Researcher: A glutamine sits beside a tyrosine on a helix of this target, a gamma-glutamylcyclotransferase from Pseudomonadota, in a site that also includes leucines and acidic loops.

The target sequence is: MIPDTIFVYGTLRRDANSDMHQLLAKYAEFVDDATYQGKLYKVDYYPGAVPSDNPNDVVVQGEVYLLHQAEVALPLLDQYEEFGPEFPDPNEFIRKKQSVLLKNGRTVTAWVYIYNHPTEGLELIESANFIQQPL

The starting design is a 70-residue minibinder: MKRLSREEIRKLSAVEFHHYIRRVHKSRMRDVFKLVLEGASQEVIKEAMREAADFYRFLKSLRAELLKNQ

How do they meet?

Modeller: All structures and binding effects here are computed rather than measured, and may be mistaken. On binder helix 2, R22 forms salt bridges with target E81, E82 and E92, H25 and M29 meet that glutamine, Q79, and F33 lies against target M20, L23, L76 and Y80. Binder helix 3 adds M49, Y56 and K60. Each variant is compared with its parent, the best design so far.

Researcher: Does the variant with H25->K and F33->V hold the target as well as before?

Modeller: No, it is predicted to hold far less well, so the parent stays. H25 hydrogen-bonds to the backbone of target Q79 and rests against target E82 and F87, while F33 covers a nonpolar patch. The variant cannot be placed reliably. Losing both rings may remove too much packing, but their effects cannot be separated.

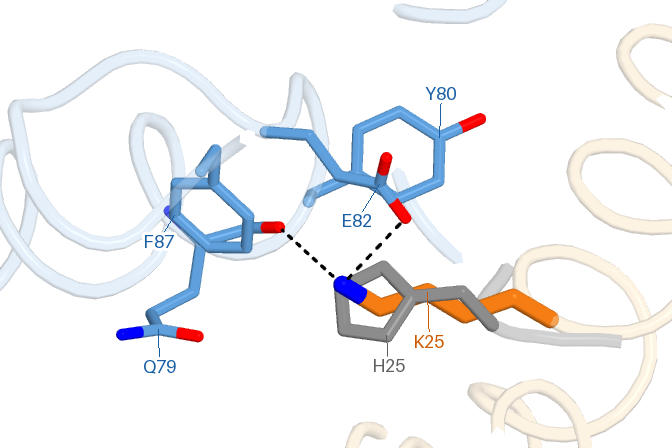
H25->K is shown with the old side chain in gray, the new one in orange, and target Q79, Y80, E82 and F87 in blue. Each close-up shows one of several predicted models, with close polar atoms joined by dashes; the description keeps to bonds found in a majority of the models.

Researcher: Are R22->Q and K26->L likely to harm binding?

Modeller: Yes, they are predicted to be harmful, and are dropped. Glutamine keeps the hydrogen bond to target Y46 but loses arginine's salt bridges. Leucine still touches target Y80, without lysine's hydrogen bond to that backbone or its salt bridge to target E81. Removing two positive charges beside an acidic cluster is the likely cost.

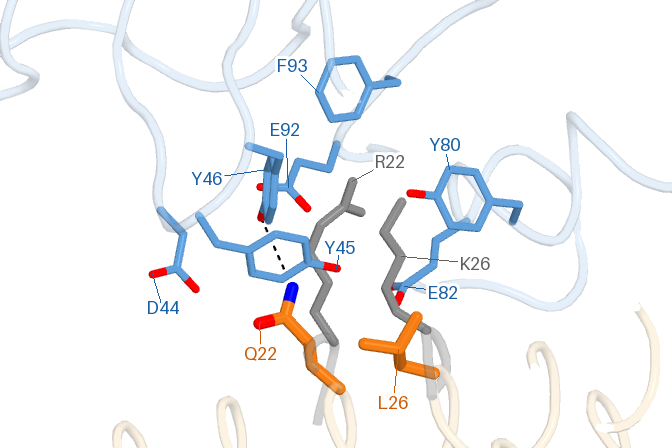
R22->Q and K26->L are shown near target Y46, Y80, E82 and E92.

Researcher: How do R22->Y and R30->Q alter the interaction?

Modeller: The predicted interaction is greatly diminished, and neither is kept. R30 only grazes target Y45 and Y80, whereas R22 pairs with three target glutamates, which tyrosine has no charge to match. That makes position 22 the stronger suspect, although there is no dependable structure to confirm it.

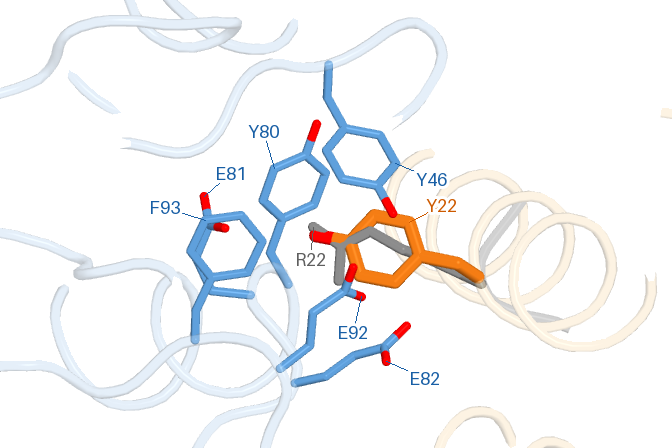
R22->Y is shown near target Y46, E81, E82 and E92.

Researcher: Do F33->K and K60->Y make the binder stick better?

Modeller: Yes, they improve predicted binding, and this variant becomes the parent. K33 gives up phenylalanine's contacts with target L76 and Y80, but still meets M20 and L23, and adds a salt bridge to target D19 and a hydrogen bond to target Q22. Lysine's hydrocarbon stem and charged tip plausibly suit a nonpolar patch with a polar rim. On helix 3, Y60 rests on target P88, as K60 does in the start. Either replacement could contribute.

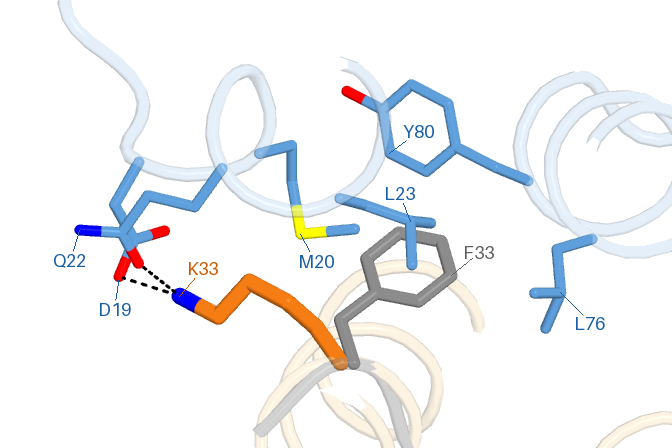
F33->K is shown near target D19, M20, Q22 and L23.

Researcher: With K33->N and V36->W, does the binder hold on as well?

Modeller: No, its modelled hold is much weaker, and the parent stands. No trustworthy arrangement emerges. Asparagine is shorter than lysine and cannot form the salt bridge to target D19. Tryptophan may also be too bulky for valine's place among target L23, K26, Y27 and L76.

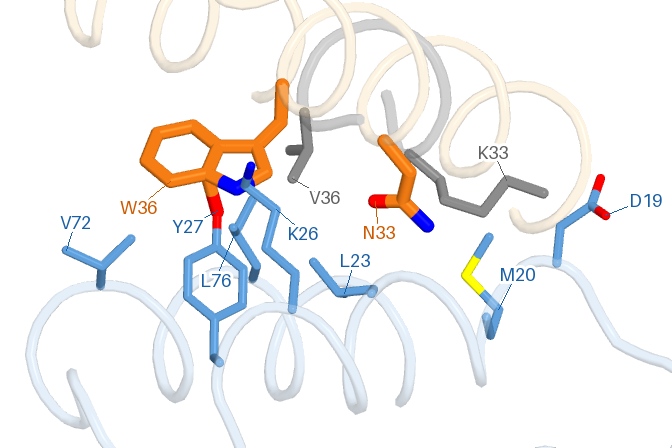
V36->W and K33->N are shown near target D19, L23, K26 and Y27.

Researcher: Is M29->T likely to be harmful?

Modeller: Yes, it is predicted to be very harmful, so methionine stays. M29 reaches from helix 2 to target Q79 and Y80, and with threonine the binder's placement becomes uncertain. A short, branched side chain probably cannot span that distance, and threonine is also less favorable in a helix.

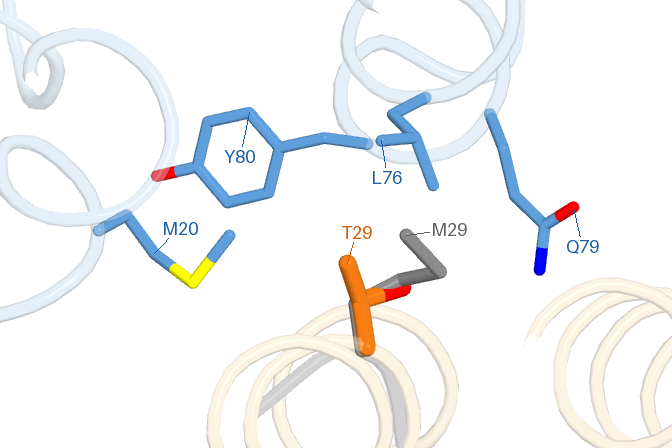
M29->T is shown near target M20, L76, Q79 and Y80.

Researcher: What do I45->K and M49->L do to the interaction?

Modeller: They diminish it in the prediction, and are set aside. Both lie on helix 3. Position 45 is marginal, brushing target L76 as isoleucine and target Y27 as lysine. L49 retains contact with target L76 and Q79, including the hydrogen bond from its own backbone, but loses target P75. Leucine may fit less well than flexible methionine, though the added charge could also matter.

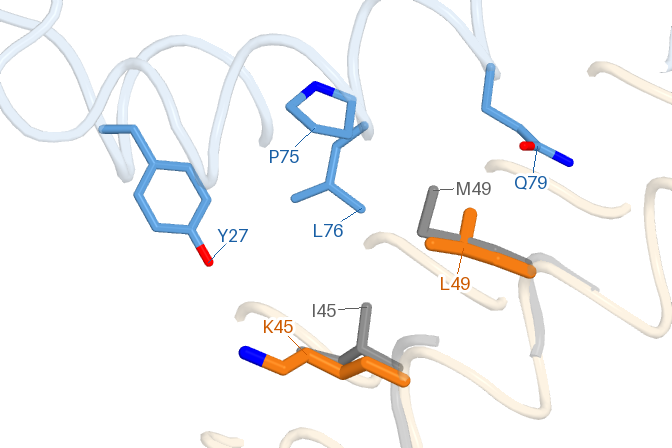
M49->L and I45->K are shown near target Y27, P75, L76 and Q79.

Researcher: Would R22->K with A53->S make it stick better?

Modeller: Yes, computed binding improves, and both pass into the parent. K22 loses arginine's contact with target F93 but keeps the salt bridges to target E82 and E92. On helix 3, where alanine hardly reaches the target, S53 sits against target E86 and F87. Binder K26 also gains target Y45, while binder M49 loses target P75. Keeping the charge while adding loop contact may explain the gain, but the credit belongs to the pair.

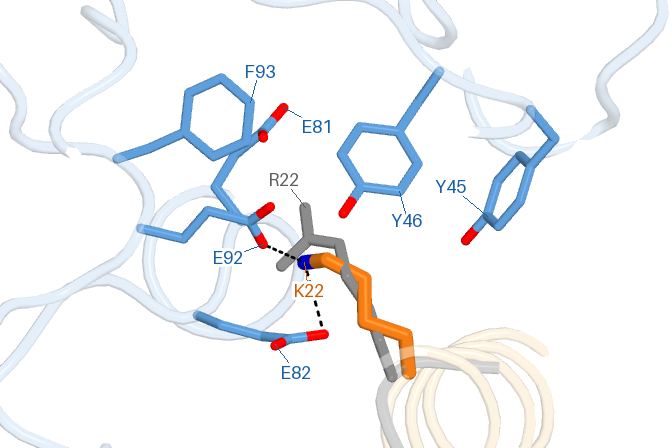
R22->K is shown near target Y46, E82, E92 and F93.

Researcher: Does the variant with R30->L and K33->F hold on as well as its parent?

Modeller: No, it is expected to hold far less well, and is discarded. Position 30 has little contact either way. F33 lies against target M20, L23 and Y80 but cannot make lysine's polar bonds to target D19 and Q22. This suggests those bonds are worth more than extra nonpolar contact, although losing R30 may share the blame.

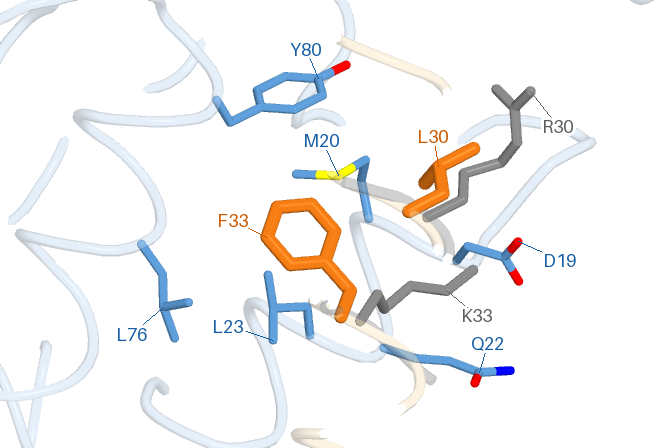
K33->F and R30->L are shown near target D19, M20, Q22, L23 and Y80.

Researcher: Are V32->I and K33->G likely to hurt binding?

Modeller: Yes, predicted binding suffers, and the parent is unchanged. Position 32 only skims target L76 with either side chain. Glycine makes no lasting contact, giving up lysine's links to target D19, M20 and Q22, and it may loosen helix 2. Binder H18 also loses its hydrogen bond to target E92.

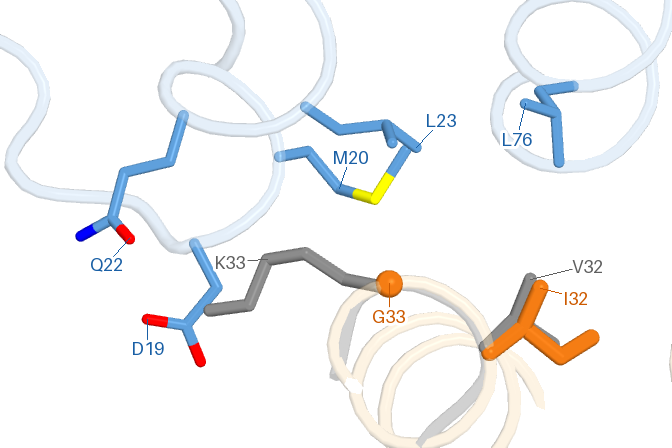
K33->G and V32->I are shown near target D19, M20, Q22 and L76.

Researcher: How does the interaction change with K22->Y and Y60->Q?

Modeller: It is sharply diminished in the model, so neither carries forward. Y22 still lies against target Y46 and E82, and Q60 still meets target P88, but the salt bridges from position 22 vanish. A new one between binder K26 and target E82 apparently does not compensate. This again points to a need for charge at 22, without clearing the replacement at 60.

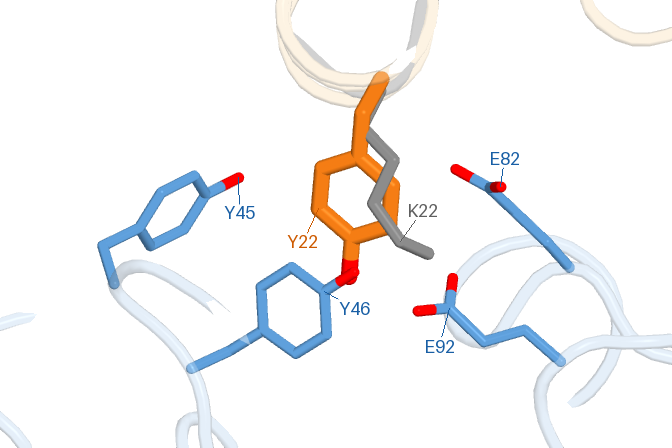
K22->Y is shown near target Y45, Y46, E82 and E92.

Researcher: Does M29->Q help the binder stick?

Modeller: No, it makes predicted binding worse, and M29 remains. Glutamine keeps contact with target Q79 and Y80 and even adds a hydrogen bond to Q79. However, binder H18 loses its bond to target E92, and binder H19 its contact with target D44. Together with the threonine result, this suggests that position 29 needs both length and nonpolar character.

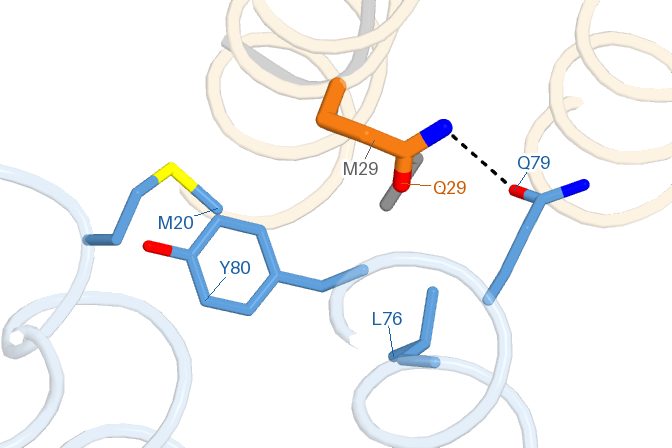
M29->Q is shown near target M20, L76, Q79 and Y80.

Researcher: Does the A52->N variant hold the target as well as before?

Modeller: Yes, and it is predicted to hold even better, making it the new parent. Alanine on helix 3 scarcely reaches target Q79, whereas asparagine's amide hydrogen-bonds to it. Binder K22 gains a hydrogen bond to target Y46, and binder H25 one to the backbone of target Y80, though some contacts go, including binder V36 with target L76. A polar partner for Q79 may help settle the surrounding interface.

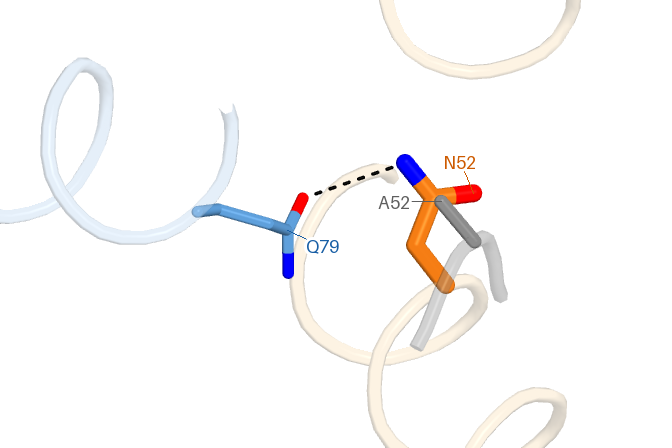
A52->N is shown near target Q79.

Researcher: Is combining L37->A with M49->Q likely to be harmful?

Modeller: Yes, the predicted harm is large, and both are dropped. In the parent, L37 touches target Q22, and M49 lies across target P75, L76 and Q79. The variant has no reliable bound structure. Shortening one side chain and making the other polar probably weakens packing from both helices.

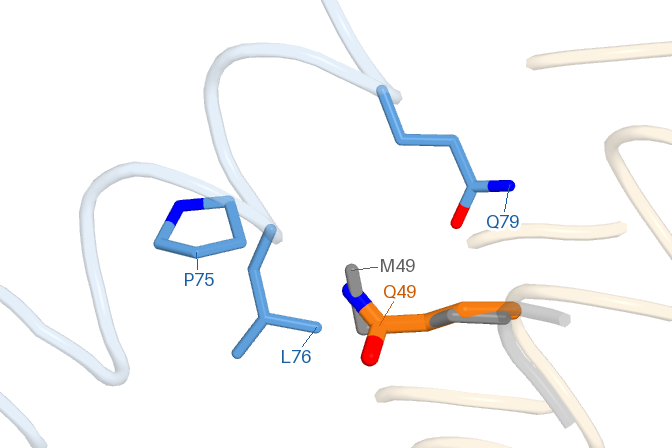
M49->Q is shown near target P75, L76 and Q79.

Researcher: How do H25->F and K33->R affect the interaction?

Modeller: The computed interaction is diminished, so the parent stays. R33 reproduces lysine's contacts with target D19, M20 and Q22. F25 keeps the packing against target Q79, E82 and F87, but loses histidine's hydrogen bonds to the backbone of target Q79 and Y80. The missing ring nitrogens are the likelier cause, though arginine is not tested alone.

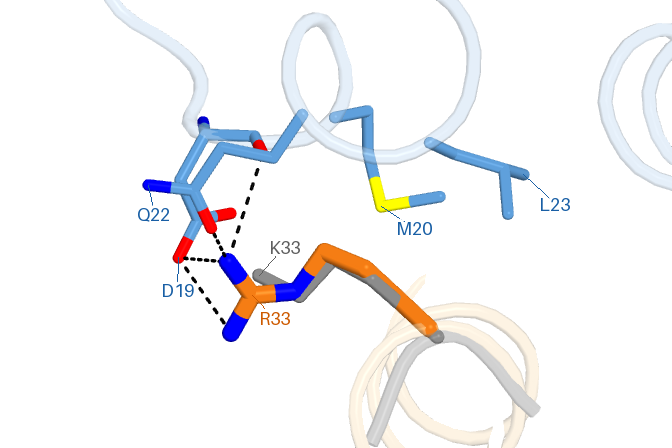
K33->R is shown near target D19, M20, Q22 and L23.

Researcher: Does Q42->L make the binder stick better?

Modeller: No, predicted binding stays roughly where it is, and the parent keeps Q42. This helix 3 glutamine only brushes target Q69 and V72. Leucine makes firmer contact with V72, but a small nonpolar addition at the edge seems to matter little.

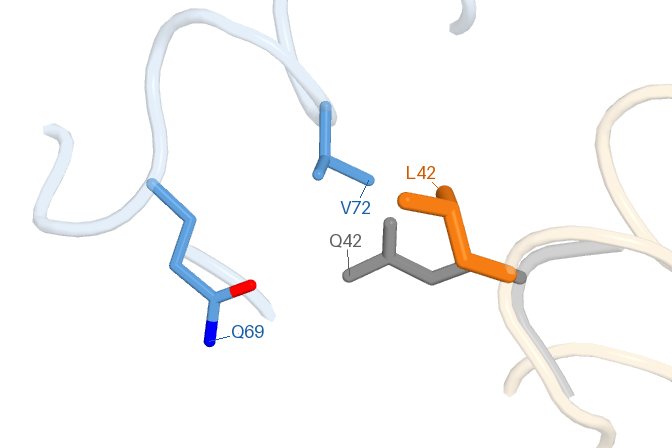
Q42->L is shown near target Q69 and V72.

Researcher: With H25->W, does it still hold on as well?

Modeller: No, it is modelled to hold less well, and histidine stays. Tryptophan preserves the packing and the hydrogen bond to the backbone of target Q79, but loses the one to target Y80. Binder K22 also loses its bond to target Y46, while new contacts appear elsewhere. Histidine's compact ring, with two nitrogens, probably matches this stretch of backbone better.

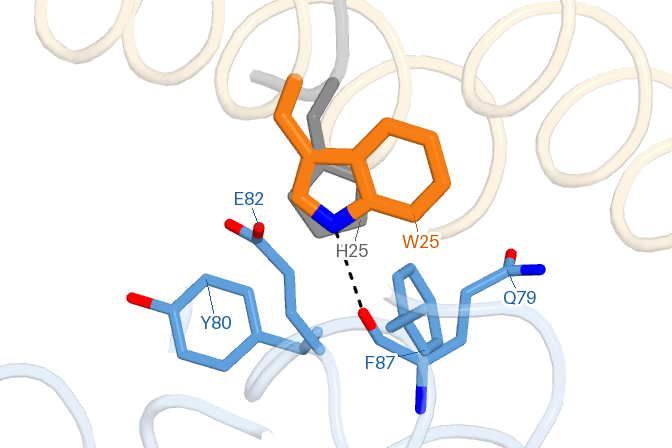
H25->W is shown near target Q79, Y80, E82 and F87.

Researcher: Are M49->L and R57->L likely to harm binding?

Modeller: Yes, harm is predicted, and neither is adopted. L49 keeps methionine's contacts with target P75, L76 and Q79, and L57 touches target E86 as arginine does. Binder H25 loses its bond to the backbone of target Y80. The contacts at the replaced positions do not explain the decline, though removing a positive charge near E86 could contribute.

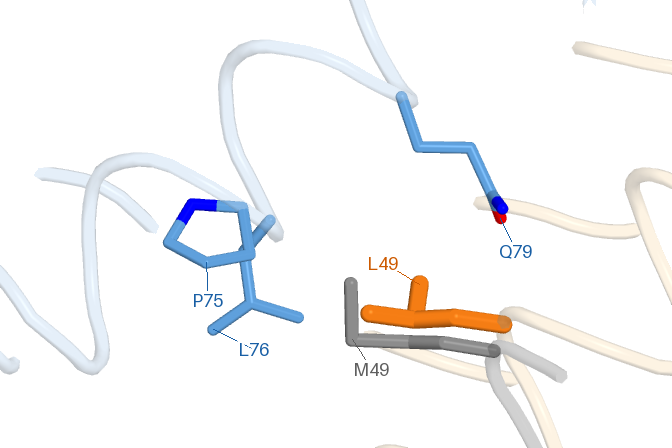
M49->L is shown near target P75, L76 and Q79.

Researcher: Which design is best overall?

Modeller: The one carrying R22->K, F33->K, A52->N, A53->S and K60->Y. It is predicted to bind far better than the start, with a confidently modelled interface.

Its sequence is: MKRLSREEIRKLSAVEFHHYIKRVHKSRMRDVKKLVLEGASQEVIKEAMRENSDFYRFLYSLRAELLKNQ

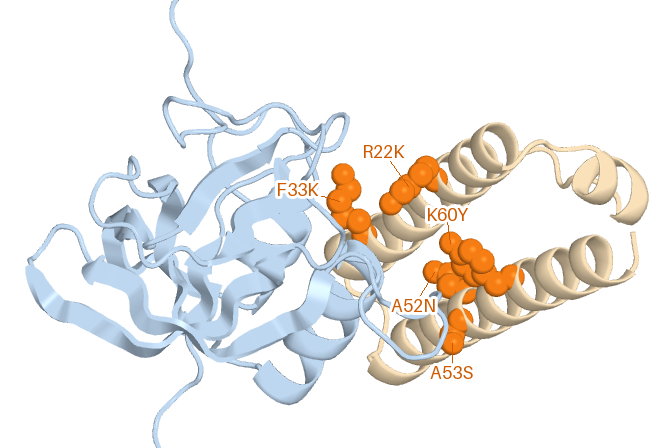
The final complex is shown with the target in pale blue, the binder in pale orange, and side chains that differ from the start as orange spheres.

Researcher: What does this target want from a binder?

Modeller: The predictions favor two positive charges on binder helix 2: K22 facing target E82 and E92, and K33 reaching target D19 and Q22. Between them, they favor surrounding target Q79 with a compact hydrogen-bonding ring at binder position 25, long nonpolar methionines at 29 and 49, and an amide at 52. Binder V36 covers target L23 and Y27, while binder S53, Y56, R57 and Y60 line the target loop from E86 to P88.

The evidence is cleanest for binder H25, M29 and N52, where single replacements isolate the effect. The predictions argue against neutral residues at 22 or 33, larger rings at 25, and short or polar side chains at 29. Less directly, they also disfavor replacing M49 or adding bulk at 36.